The target is a PRD domain-containing protein from Clostridiaceae. Its binding site is a mostly helical surface that mixes hydrophobic side chains with several glutamates.

Target sequence: MEIYERLDILKMAGQISENTYEQVLRIIDYFNEEHLLQINEENGAMFITHLCIALRRMEQKEAIAGMEEEIYQEIRENSYYSRSKETLTHMEQLLGSTIPPEEKGYLMMHLCVLFEKTSAN

The binder is a 126-residue nanobody, starting from: QVQLVESGGGLVQPGGSLRLSCAASGSISSLNIIGWYRQAPGKQRELVAHINGGSFTRYADSVKGRFTISRDNAKNTVYLQMNSLKPEDTAVYYCNEIDNADGRYSFDELRPSGSWGQGTQVTVSS

In silico complex, binder last:
Amino acid sequence: MEIYERLDILKMAGQISENTYEQVLRIIDYFNEEHLLQINEENGAMFITHLCIALRRMEQKEAIAGMEEEIYQEIRENSYYSRSKETLTHMEQLLGSTIPPEEKGYLMMHLCVLFEKTSAN
Amino acid sequence: QVQLVESGGGLVQPGGSLRLSCAASGSISSLNIIGWYRQAPGKQRELVAHINGGSFTRYADSVKGRFTISRDNAKNTVYLQMNSLKPEDTAVYYCNEIDNADGRYSFDELRPSGSWGQGTQVTVSS
């Protein structure tokens, strides 16, 4: 399954709005242009799906529990922490909104995983 | 729909080591967390360790520092390296996908989502 097919399925299933679909496409383009990173099923399926679910929760104003300190400490110690934090800030600009603190931690983890997977090349 | 097959169990003396394998039978979506569980005789099945699509791992307190979970994406296989084995580690070990529908990564809030396989027996005996 290709990453664009995954995104299409989420939209067709009513899991994301048309606006969210287009926002995620712009984020994929951002990674290609600014990080020379083509997001695909192998490296980015988890990131893209989680981003979609988080954006849906934000649209629905659904709160979730914050991240456990142990996990957050591992994120802060990850080699890609600084890059991921900067990237998340740019994503907020592309989305036109601030990401809630309870979502930022989980998105930071997925960004670290994305960069880990693509930097081993 | 992905089937997971456990292997690598056996009989080992206390202090010994074993490496368990969890092989996937189909295309793995990198959306799921894979966990190792164990069930000792007369006890409930318990989560031992899990790993996401990258380097983030969690462990039960009883195995922390002795067990290491790892993932080989090219082989679609998850491993559990078990060192410093104790008699209380004796159990049937199972792997399963973990439901992560809300996108959180909390040890206590993760639930198995697949069918249970046959498991692999680990026996630690002096």

All structures and binding outcomes here are computed, and none has been measured. Numbering is sequential along each chain and follows no antibody scheme.

Initially, the binder's CDR2 loop sets Phe56 against target Glu74, Ile75, Met109, Cys112 and Val113, while its Arg58 forms salt bridges with target Glu68, Glu70 and Glu74. Each step applies its swaps to the best design so far.

## Step 1

Does N52V with Y105V hurt or help binding? It hurts greatly in the prediction, and both swaps are dropped. Binder Asn52 only grazes the target, whereas Tyr105 in CDR3 rests on target Met109. Losing that ring may matter, but the variant cannot be placed reliably, and neither swap is tested alone.

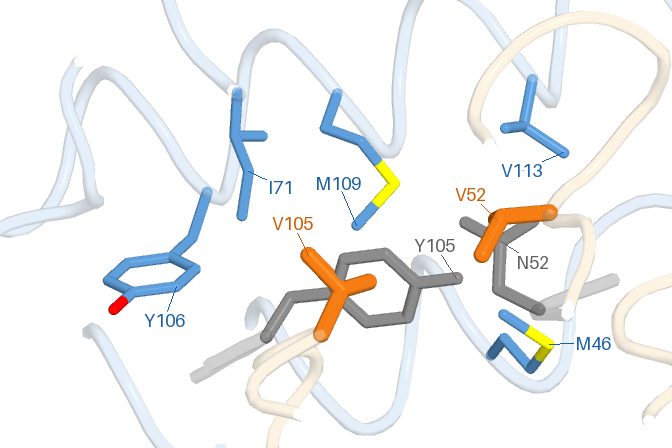
N52V and Y105V, with old side chains gray, new ones orange and target residues, including Tyr106, Met109 and Val113, blue. Only one of the repeated predictions is pictured each time, with dashes for its possible hydrogen bonds; the text goes by what most predictions agree on, which may be fewer bonds.

## Step 2

Does the N52Y, T57K variant bind less or more avidly? More avidly, by prediction, and both swaps carry forward. Where asparagine hardly reaches, binder Tyr52 packs against target Met46, Met109, His110 and Val113 and hydrogen-bonds to His110. Binder position 57 only brushes target Glu74 either way. A ring with a polar tip plausibly suits this largely hydrophobic patch, though its effect is not isolated.

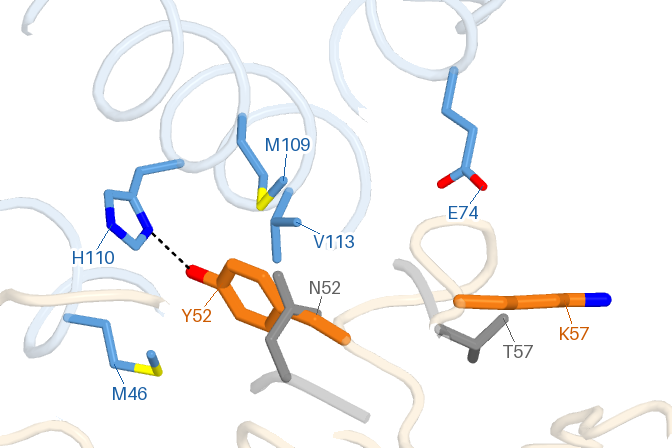
N52Y and T57K beside target Met46, Glu74, Met109, His110 and Val113.

## Step 3

Is the Y52E, G53S, Y105L variant worth pursuing? No, predicted binding is far worse, with no dependable pose. The binder gives up Tyr52 and also Tyr105, which lies against target Tyr106 and Met109. A carboxylate among methionines is probably costly, but any of the swaps could contribute.

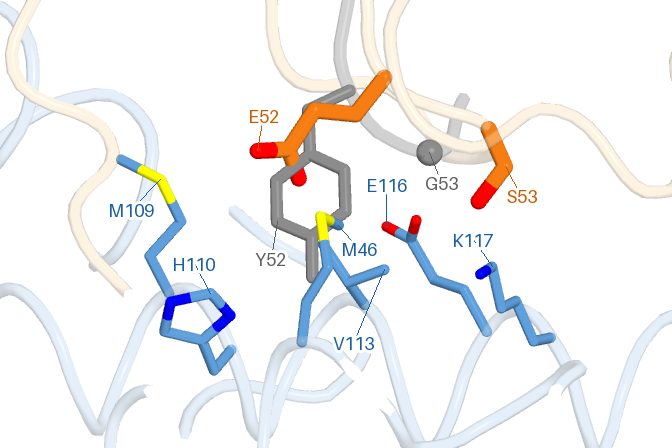
Y52E and G53S near target Met46, His110, Val113 and Glu116.

## Step 4

Do N32L and R58Y hurt or help? They hurt predicted binding and are set aside. Leu32 in CDR1 gains packing on target Met46. Binder Tyr58 still meets target Ile71 but lacks arginine's salt bridge to Glu74, a loss that may outweigh the gain.

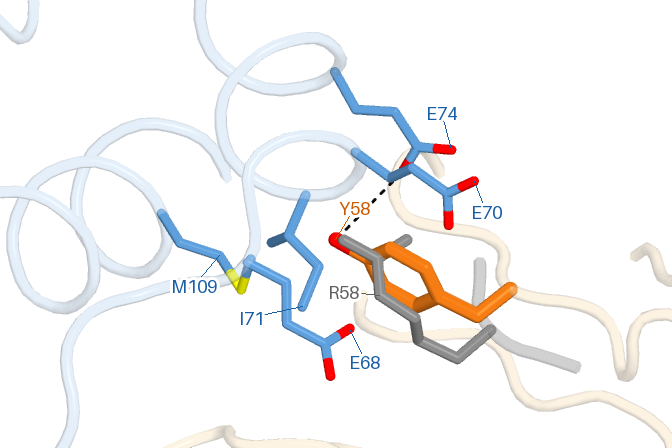
R58Y with target Glu68, Glu70, Ile71 and Glu74.

## Step 5

With R58F and Y105F, is binding less or more avid? About equally avid, as modelled, so neither swap is kept. Binder Phe58 loses the salt bridge but packs on target Met109 as well as Ile71, which may compensate. Binder Phe105 retains tyrosine's contacts, suggesting that the hydroxyl adds little.

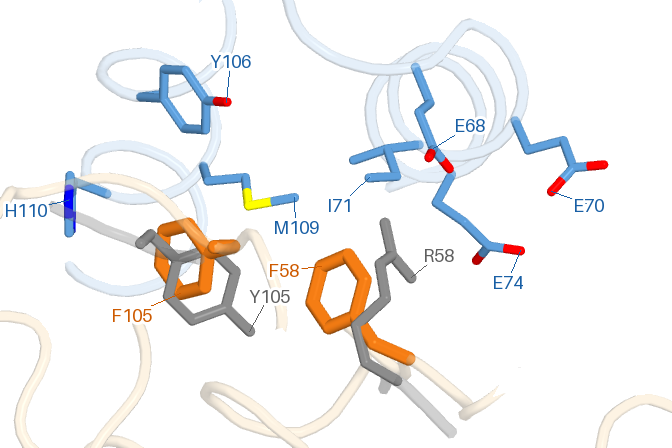
R58F and Y105F facing target Ile71, Glu74, Tyr106 and Met109.

## Step 6

Is F56D with G103L worth taking further? No, it is expected to bind far worse, and no credible complex emerges. Aspartate puts a charge where binder Phe56 covers a mostly hydrophobic patch. Leucine may also crowd CDR3 where the Gly103 backbone hydrogen-bonds to target His50.

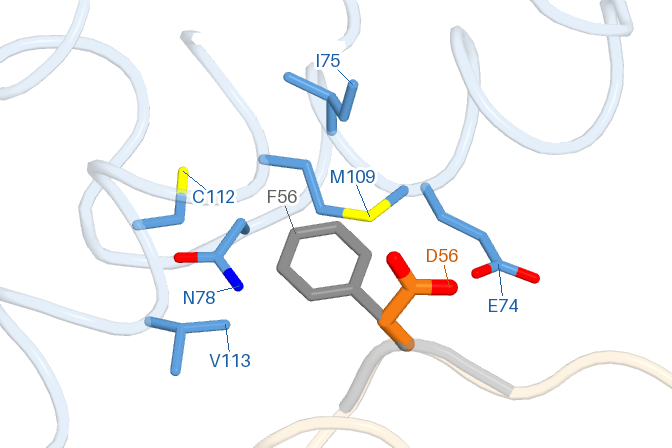
F56D, laid onto the earlier pose, with target Ile75, Met109, Cys112 and Val113.

## Step 7

Does pairing I33V with R104K hurt or help? Neither, by prediction, so the best design so far stands. Binder Val33 packs on target Met46 as isoleucine does, and binder position 104 trades a glancing touch on target Arg57 for one on Tyr106. Both swaps preserve side-chain character.

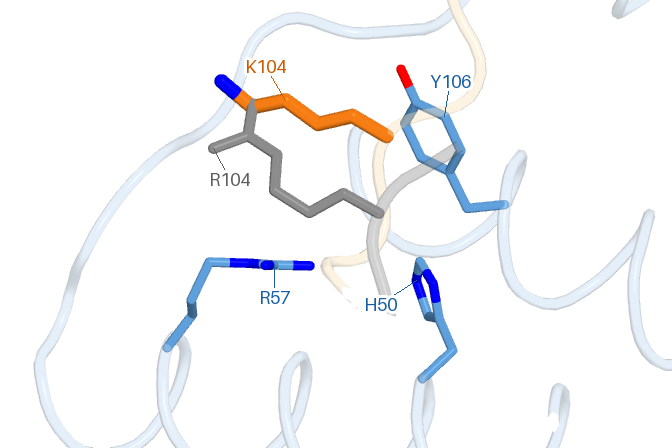
R104K near target His50, Arg57 and Tyr106.

## Step 8

Would Y52L, R104Y and S106G make binding less or more avid? Less avid, the prediction says, and they are discarded. Binder Leu52 keeps the hydrophobic partners but loses both packing and hydrogen bonding with target His110. That may outweigh binder Tyr104 settling on target Tyr106. Binder position 106 has no lasting contact either way, while Arg58 shifts its salt bridge from target Glu74 to Glu68.

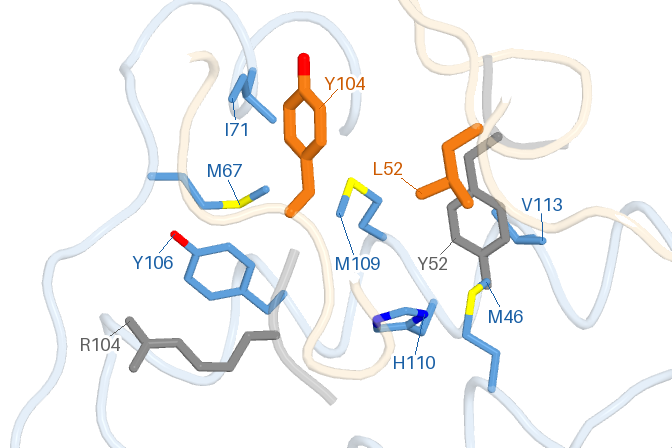
Y52L and R104Y among target Met46, Tyr106, Met109 and His110.

## Step 9

Is the S30R, S55V, R58M variant worth pursuing? No, its computed binding is worse. Arg30 in CDR1 gains a salt bridge to target Glu42, but binder Met58 loses the one to Glu74 and, unlike phenylalanine, finds no new packing partner. Binder Val55 stays as loosely engaged as serine. The new charge pair apparently cannot offset the other changes.

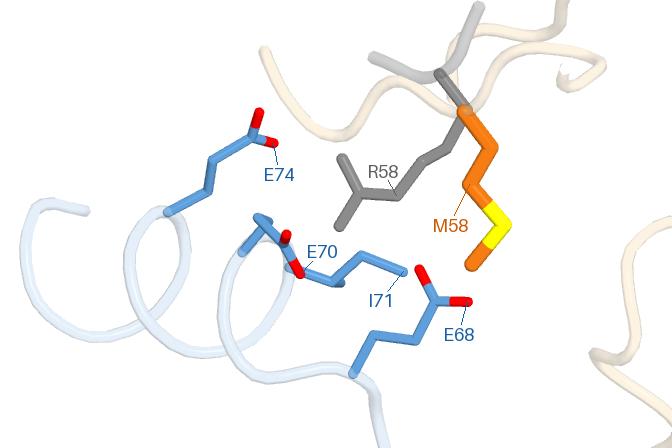
R58M beside target Glu68, Glu70, Ile71 and Glu74.

## Step 10

Do S55G and K57R hurt or help? Neither: predicted binding is about the same, and they are not retained. Binder position 55 remains marginal, while its neighbour Arg57 gains a backbone hydrogen bond with target Glu74. Binder Arg58 moves from target Glu74 to Glu68, so the polar contacts seem merely rearranged.

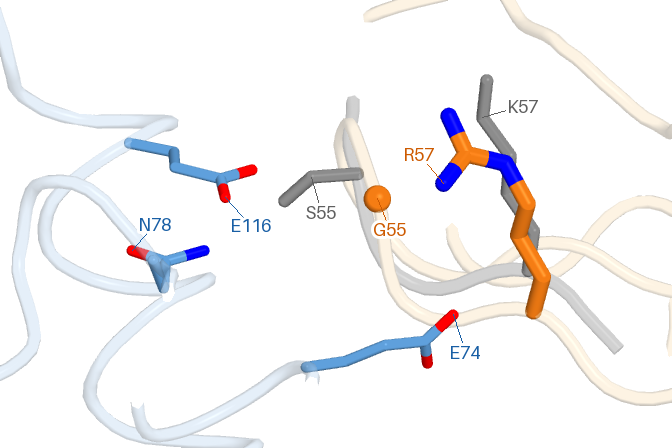
S55G and K57R with target Glu74, Asn78 and Glu116.

## Step 11

Does the G54N, R104M variant bind less or more avidly? More avidly, as computed, making it the best design so far. Binder Asn54 keeps glycine's backbone hydrogen bond to target Glu116 and adds packing and another hydrogen bond there. Binder Met104 lies against target Ile64 and Tyr106, where a flexible nonpolar chain plausibly fits, whereas the outgoing arginine only skims target Arg57. Either swap could supply the gain.

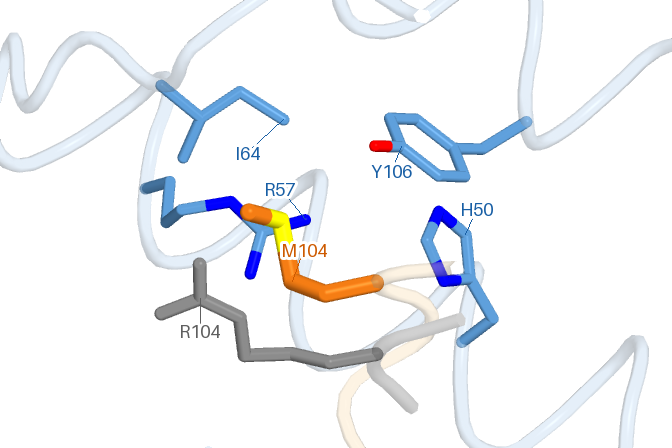
R104M near target His50, Arg57, Ile64 and Tyr106.

## Step 12

Are Y52R, F56V and Y105F worth keeping? No, predicted binding is far worse, and the binder has no trustworthy placement. Since Y105F is tolerated in step 5, the likelier cause is removing both CDR2 rings from around target Met109 and Val113.

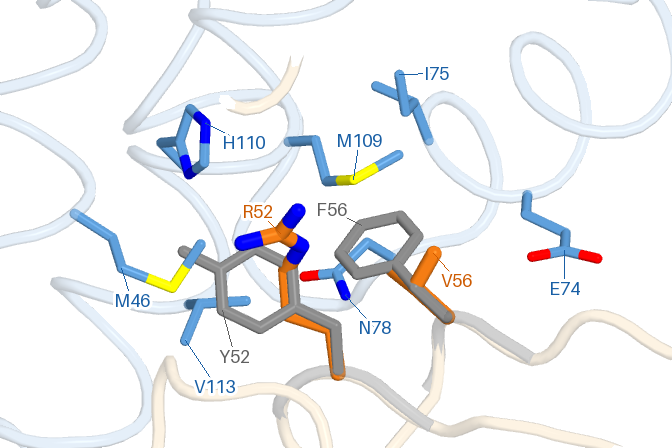
Y52R and F56V, laid onto the earlier pose, with target Met46, Ile75, Met109 and Val113.

## Step 13

Does S29G with F56N hurt or help? It hurts predicted binding badly, leaves the pose uncertain and is dropped. Binder Ser29 has a hydrogen bond to target Glu42 to lose, and small, polar asparagine is unlikely to replace the broad packing of binder Phe56. Every variant lacking that ring fares far worse, though each carries other swaps too.

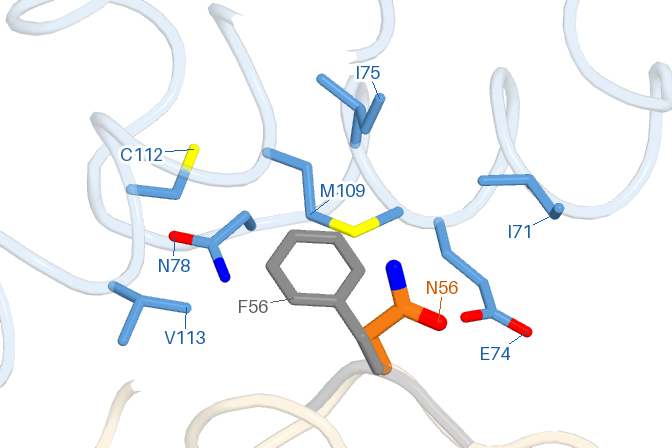
F56N, laid onto the earlier pose, with target Ile75, Met109, Cys112 and Val113.

## Step 14

With N32S, G53S and L110G, is binding less or more avid? More avid, by prediction, and all three carry forward. Unlike the barely engaged glycine, binder Ser53 packs on target Val113 and hydrogen-bonds to Glu116. Binder position 110 makes no steady contact before or after.

Binder Ser32 loses asparagine's hydrogen bond to target Lys117 and most of its contact with Met46. Elsewhere in CDR1, Ser29 and Ile33 lose contacts, but Ser30 now meets target Glu41, and Leu31 meets target Arg6 and Ala45. The loop may be better seated, although no single swap can take the credit.

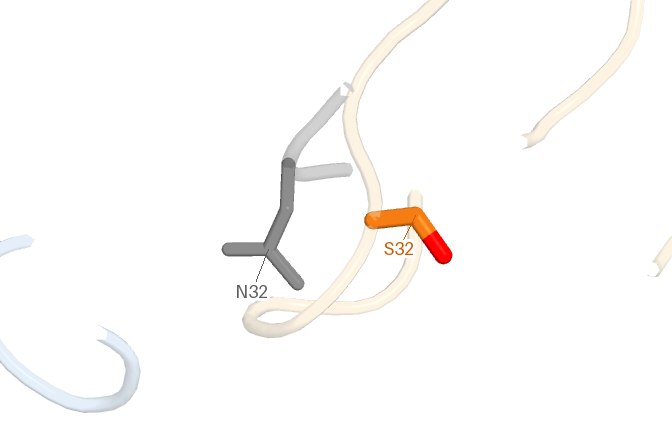
N32S, with the old binder laid onto the new pose and no target residue close enough to draw.

## Step 15

Is N100D with A101Y worth pursuing? No, it is predicted to bind worse. In CDR3, Asp100 still packs on target Met46, and Tyr101 presses on target Arg6 and Thr49, whereas alanine scarcely touches the surface. However, binder Ser30 and Leu31 lose their new contacts, suggesting that the bulky ring competes with CDR1 for room.

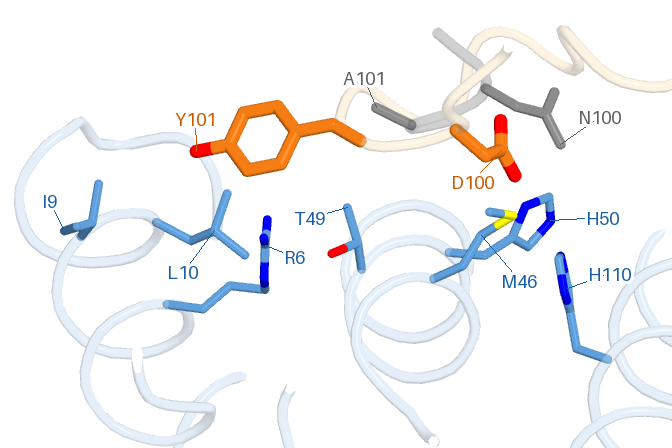
N100D and A101Y near target Arg6, Met46, Thr49 and His50.

## What this target wants

The best design overall comes from step 14 and carries N32S, N52Y, G53S, G54N, T57K, R104M and L110G. It is predicted to bind far better than the starting nanobody, with moderate confidence in the modelled interface.

Final sequence: QVQLVESGGGLVQPGGSLRLSCAASGSISSLSIIGWYRQAPGKQRELVAHIYSNSFKRYADSVKGRFTISRDNAKNTVYLQMNSLKPEDTAVYYCNEIDNADGMYSFDEGRPSGSWGQGTQVTVSS

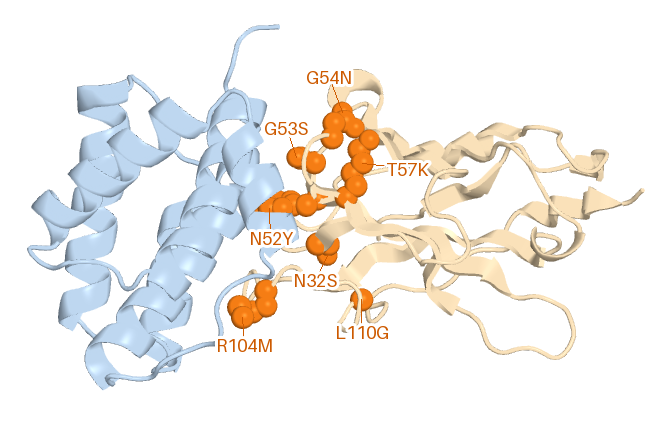
The whole final complex, with the target pale blue, the binder pale orange and side chains that differ from the start as orange spheres.

The predictions favor two aromatic anchors in CDR2. Phe56 covers target Ile75, Met109, Cys112 and Val113, while Tyr52 covers the adjoining patch and hydrogen-bonds to target His110. Around them, small polar groups suit the target's Glu116 and Asn78, as binder Ser53 and Ser55 illustrate. Binder Arg58 pairs with target Glu70 and Glu74, although phenylalanine appears tolerable there.

In CDR3, the favored design places nonpolar Met104 on target Ile64 and Tyr106, and a ring at position 105 on target Met109. In CDR1, it has Leu31 against target Arg6, Ala45 and Met46, with a small residue at binder position 32.

Because the swaps come in groups, the warnings are inferences. The predictions disfavor charged or smaller replacements for binder Tyr52 and Phe56, aliphatic residues at 105, tyrosine or methionine at 58, and added bulk at 101 or 103.